The target is SirA, a sporulation inhibitor of replication from Bacillales. The site is mostly helical, with a patch of tyrosine, leucine and isoleucine side chains bordered by charged and polar ones. The binder is a nanobody. All structures and outcomes here are computed, not measured, with each effect on binding read from a predicted complex.

Target sequence: MRSYGIYRVKERYQSYIIGRERQLYDLLKKDGRRAVDQQQIHYLCEHLEEELIDSAIISNLERGFTTMEQMDGAYRLTHPVKGSISITLSSHALHVNCDGSRMLDLDLFVALSASDDRFFAIMDDRREWGWLKPVKTADFGFGGETVSL

Starting nanobody: QVQLQESGGGLVQAGESLRLSCAASGGTFSIGGMGWFRQAPGKEREFVASIDLIDGSTYAMDFVKGRFTISRDNSKNTLYLQMNSLKPEDTAVYYCAAMRLWIDPEDESFYTYWGQGTQVTVSS

Numbering is sequential along each chain and follows no antibody scheme.

## Design 1

Asp104Ser, in the binder's CDR3, is predicted to be tolerated. Aspartate rests against target Tyr43 and serine hydrogen-bonds to it, apparently an even exchange. The starting nanobody remains the running best.

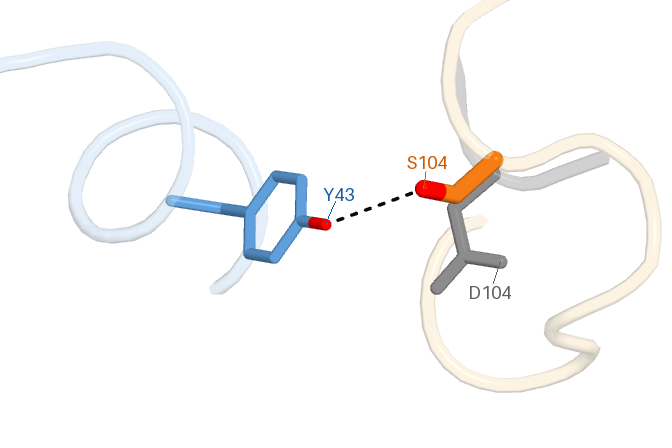
Asp104Ser beside target Tyr43, with the old side chain gray, the new one orange and target residues blue. Each close-up shows one of several predicted models, with close polar atoms joined by dashes; the text goes by what most predictions agree on, which may be fewer bonds.

## Design 2

Leu101Arg in CDR3 is predicted to be severely damaging. Leucine sits among target Ile17, Arg20, Gln23 and Leu24, its backbone hydrogen-bonded to Gln40. The arginine variant cannot be placed reliably, probably because this largely nonpolar pocket accommodates a long, charged side chain poorly.

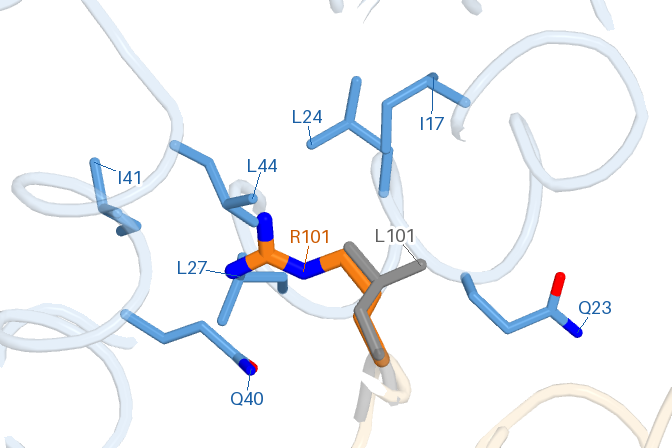
Leu101Arg laid onto the earlier pose, with target Ile17, Leu24 and Leu44.

## Design 3

Arg100Tyr in CDR3 is predicted to strengthen binding and becomes the running best. Tyrosine gives up arginine's salt bridge to target Asp37, keeps Leu27 and adds Asp26 and Lys30. A broad ring may suit this helix face better than a charge. Binder Ser30 also gains a hydrogen bond to target Asp26, while binder Asp104 loses target Tyr43.

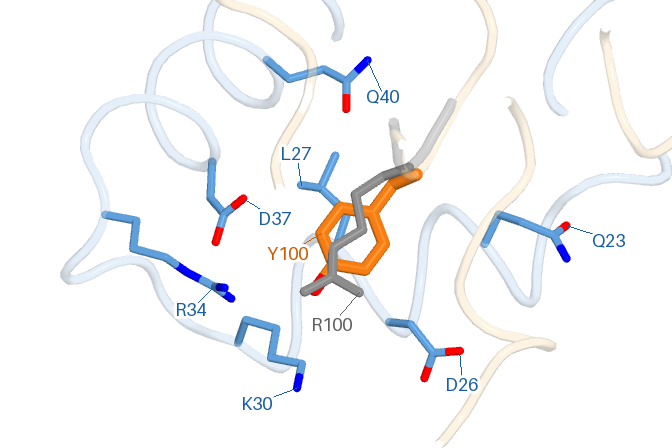
Arg100Tyr with target Asp26, Leu27, Lys30 and Asp37.

## Design 4

With Ile54Tyr in CDR2, predicted affinity is about the same. Isoleucine lies against target Arg20, whereas tyrosine only grazes Arg20 and Gln23, so the extra bulk seems to add little. The swap is not kept.

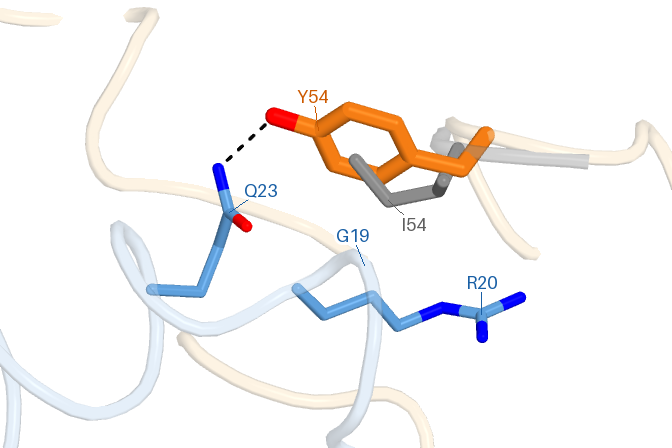
Ile54Tyr near target Gly19, Arg20 and Gln23.

## Design 5

Ile54Glu/Leu101Val is predicted to weaken binding greatly. Binder Glu54 trades target Arg20 for a hydrogen bond to Gln23. Binder Val101 touches target Gln23 and Leu44 but loses Tyr16, Ile17, Arg20 and Leu24. An underfilled pocket is a plausible cause, though neither swap is tested alone.

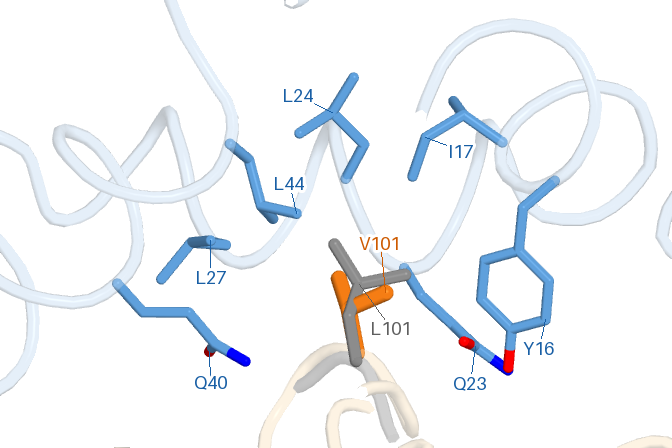
Leu101Val among target Tyr16, Ile17, Gln23, Leu24 and Leu44.

## Design 6

Predicted affinity is far lower for Tyr100Pro/Leu101Gln. No dependable pose emerges, so the new contacts are unknown. Proline removes the ring from target Leu27 and restricts the backbone, while glutamine makes the pocket residue polar. Either could contribute.

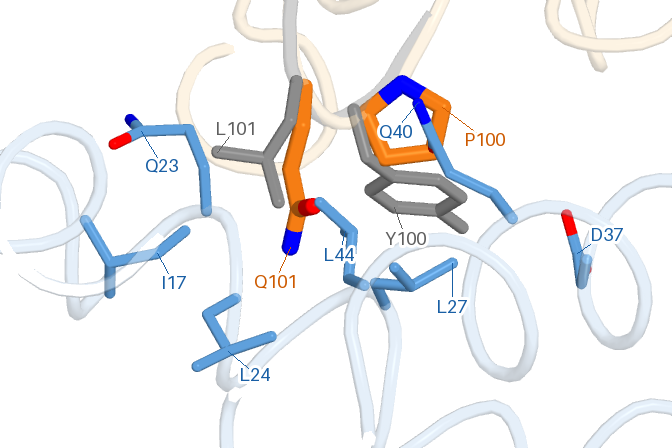
Tyr100Pro/Leu101Gln laid onto the earlier pose, with target Leu24, Leu27 and Gln40.

## Design 7

Tyr113Trp in CDR3 is predicted to be neutral and is not carried forward. Tyrosine only brushes target Lys30 and Arg34, and tryptophan just skims Arg34, consistent with a peripheral position.

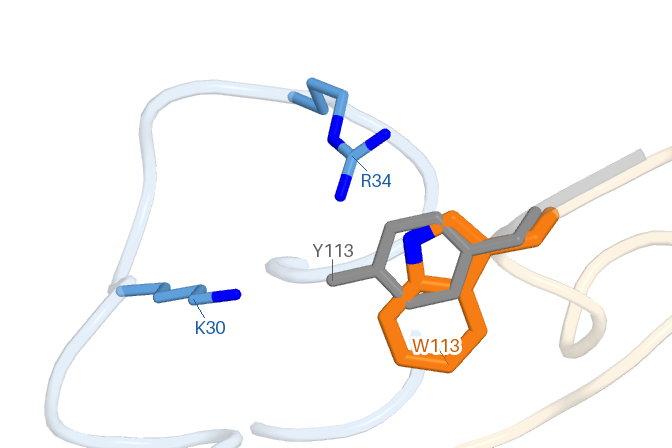
Tyr113Trp near target Lys30 and Arg34.

## Design 8

Phe29Ser/Ile103Val is predicted to be advantageous, and both swaps join the running best. In CDR1, serine replaces phenylalanine's packing against target Arg22 with a hydrogen bond and keeps the backbone bond to Gln23. In CDR3, valine meets the same target residues as isoleucine: Tyr13, Tyr16, Tyr43 and Leu44. A polar partner for the arginine or an easier fit among the tyrosines might help, but the two effects cannot be separated.

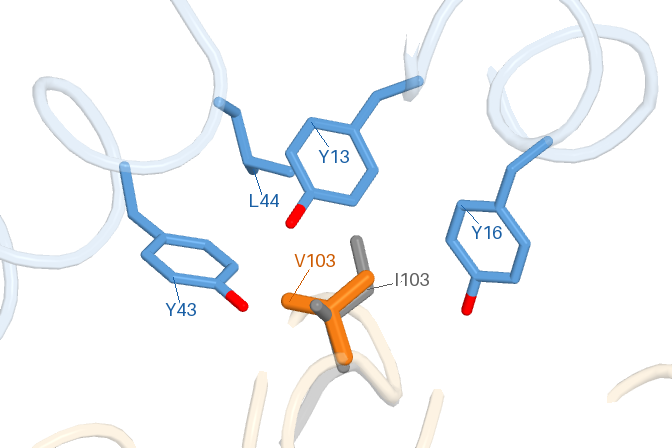
Ile103Val among target Tyr13, Tyr16, Tyr43 and Leu44.

## Design 9

Thr112Ile in CDR3 lowers predicted affinity. Threonine hydrogen-bonds to target Asp37 and, through its backbone, to Arg34. Isoleucine loses both bonds and makes only glancing contact, likely because it offers the carboxylate no polar group.

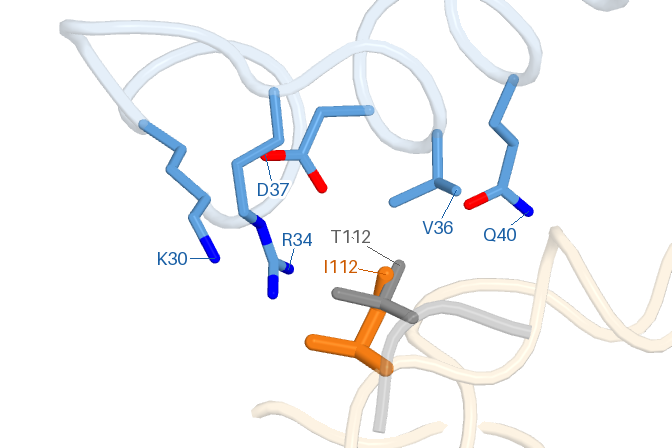
Thr112Ile with target Arg34, Val36 and Asp37.

## Design 10

The CDR2 swap Asp55Gln is predicted to be tolerated, leaving the running best unchanged. The salt bridge to target Arg20 becomes a hydrogen bond plus packing, which suggests that this charge is dispensable.

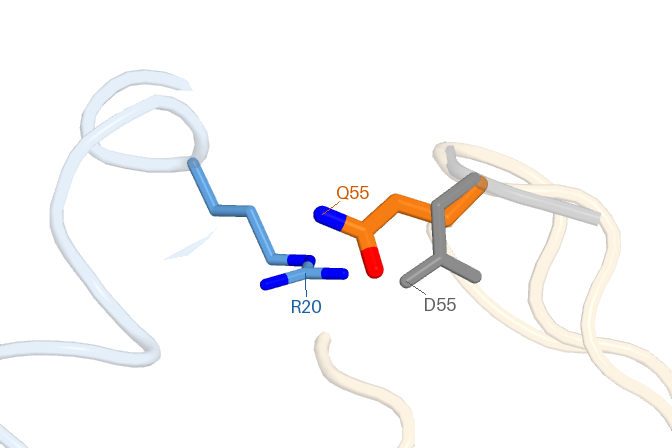
Asp55Gln beside target Arg20.

## Design 11

Predicted affinity is higher with Thr112Ser, which is carried forward. Serine keeps both hydrogen bonds, to target Arg34 and Asp37. Shedding a methyl group may ease the fit, but the unchanged contacts do not explain the gain.

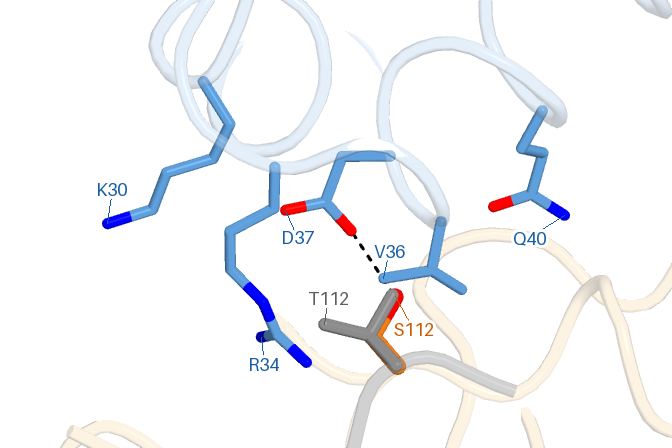
Thr112Ser with target Arg34, Val36 and Asp37.

## Design 12

Leu101Gly is predicted to be highly damaging. Glycine removes the side chain that touches target Tyr16, Ile17, Arg20, Gln23, Leu24 and Leu44, and the binder's placement becomes uncertain. An empty pocket and a floppier loop are likely reasons.

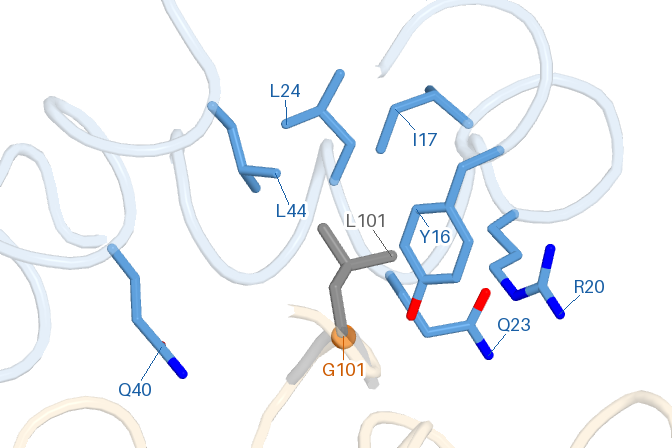
Leu101Gly with target Tyr16, Ile17, Leu24 and Leu44.

## Design 13

Ile31Thr in CDR1 leaves predicted affinity essentially unchanged and is set aside. Both residues scarcely reach target Gln23, so little seems to depend on this side chain.

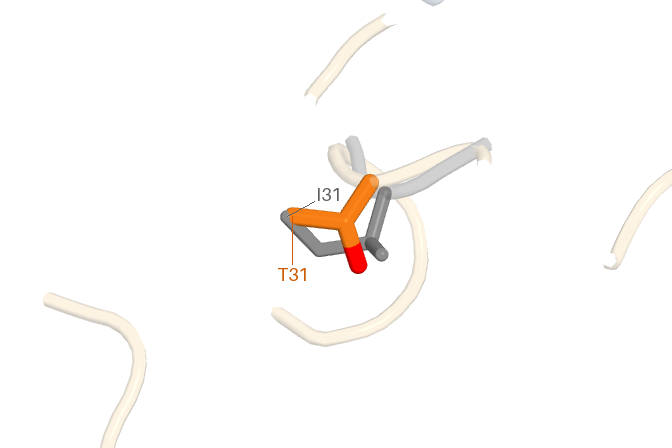
Ile31Thr, with no target residue close enough to be drawn.

## Design 14

Leu101Gln/Trp102Leu is predicted to weaken binding. Glutamine retains target Tyr16, Ile17 and Leu44 and hydrogen-bonds to the Arg20 backbone, but loses Gln23 and Leu24. Binder position 102, also in CDR3, keeps its backbone bond to target Tyr16. Polarity in the pocket may be the cost, although removing the tryptophan could matter too.

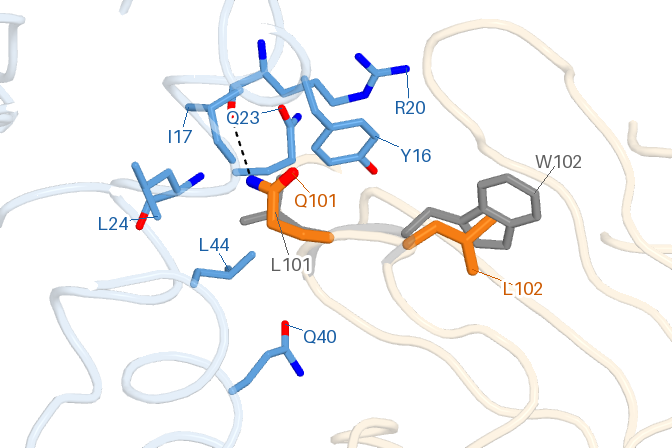
Leu101Gln/Trp102Leu with target Tyr16, Arg20, Gln23 and Leu24.

## Design 15

With Ser112His, predicted affinity is much lower. Histidine keeps the hydrogen bonds to target Arg34 and Asp37 and adds packing against Arg34 and Val36, yet binder Phe110 loses target Gln40. The bulkier ring may displace the neighbouring stretch of CDR3.

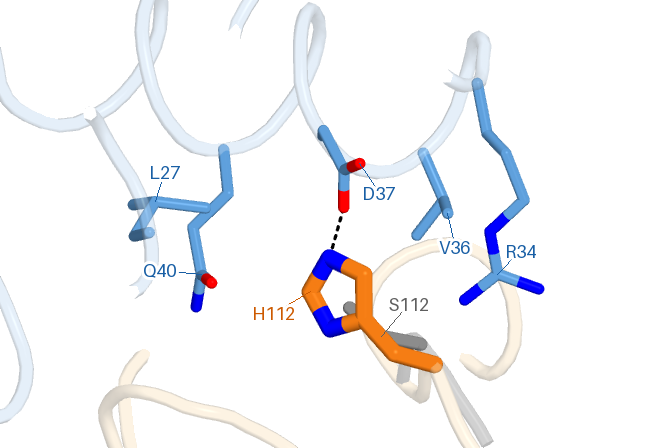
Ser112His with target Arg34, Val36, Asp37 and Gln40.

## Design 16

Tyr100Lys is predicted to weaken binding sharply. Lysine keeps target Leu27, forms a salt bridge to Asp37 and bonds to the Gly32 backbone, but leaves Asp26 and Lys30. Binder Leu101 also loses target Gln23 and Leu24, suggesting that the new polar contacts come at the expense of its seat in the pocket.

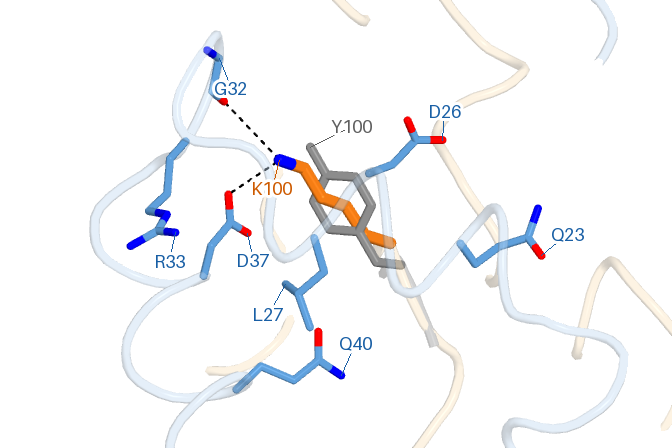
Tyr100Lys with target Asp26, Leu27, Gly32 and Asp37.

## Design 17

The CDR1 pair Ile31Thr/Gly32Tyr is predicted to be very damaging. Tyrosine leans on target Gln23, which glycine hardly reached, and hydrogen-bonds to Asp26, while threonine makes no lasting contact. Binder Ser29, Ile54 and Leu101 lose contacts with target Gln23, Arg20 and Tyr16, respectively. Since Ile31Thr alone is neutral, the added ring probably causes the loss by shifting the binder.

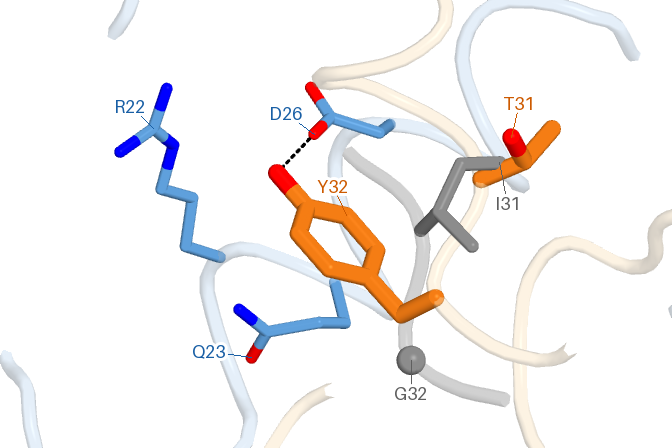
Ile31Thr/Gly32Tyr near target Arg22, Gln23 and Asp26.

## Design 18

Tyr100Ala gives far lower predicted affinity. Alanine still touches target Leu27 but falls short of Asp26 and Lys30. A new hydrogen bond from binder Tyr113 to target Lys30 does not compensate, pointing again to the value of the ring's broad surface.

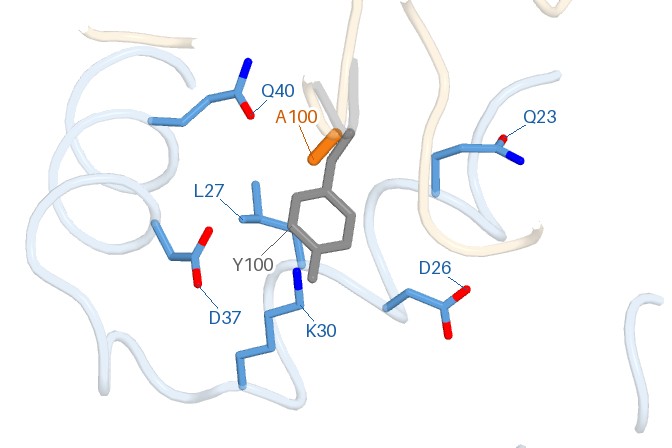
Tyr100Ala with target Asp26, Leu27 and Lys30.

## What the predictions favor

The overall best is design 11, which carries Phe29Ser/Arg100Tyr/Ile103Val/Thr112Ser. Its interface is confidently modelled, and its predicted affinity is far higher than the starting nanobody's.

Final sequence: QVQLQESGGGLVQAGESLRLSCAASGGTSSIGGMGWFRQAPGKEREFVASIDLIDGSTYAMDFVKGRFTISRDNSKNTLYLQMNSLKPEDTAVYYCAAMYLWVDPEDESFYSYWGQGTQVTVSS

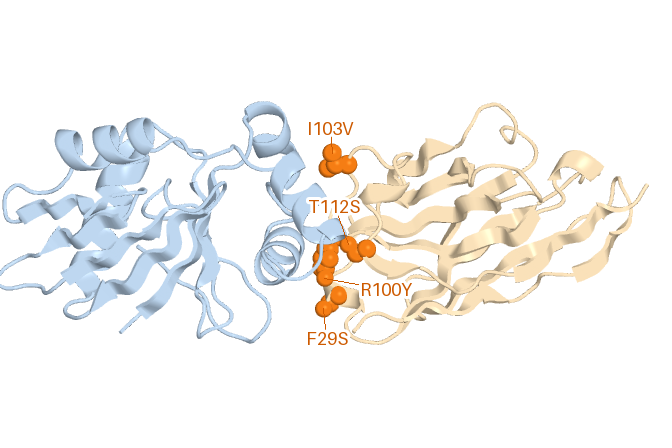
The final complex, with the target pale blue, the binder pale orange and side chains that differ from the start as orange spheres.

CDR3 carries most of the interface. The predictions favor leucine at binder position 101 to fill the pocket around target Ile17, Leu24 and Leu44, and tyrosine at 100 to cover target Asp26, Leu27 and Lys30. At 112 they favor a small hydroxyl side chain facing target Asp37, with serine ahead of threonine. Binder Val103 and Phe110 supply nonpolar contact around target Tyr43, though Val103 is supported only together with Ser29, and Phe110 is never varied.

CDR2 meets target Arg20 through binder Asp52, Ile54 and Asp55. There appears to be some freedom at binder positions 31, 54, 55, 104 and 113, each of which tolerates the one swap tried there alone.

The predictions disfavor shrinking position 101 or making it polar or charged, replacing the ring at 100 with a small or basic side chain, and putting a nonpolar or bulky residue at 112. Bulk at 32 is probably unwelcome too. Against this target, extra hydrogen bonds or salt bridges are not expected to pay off when they disturb the central packing.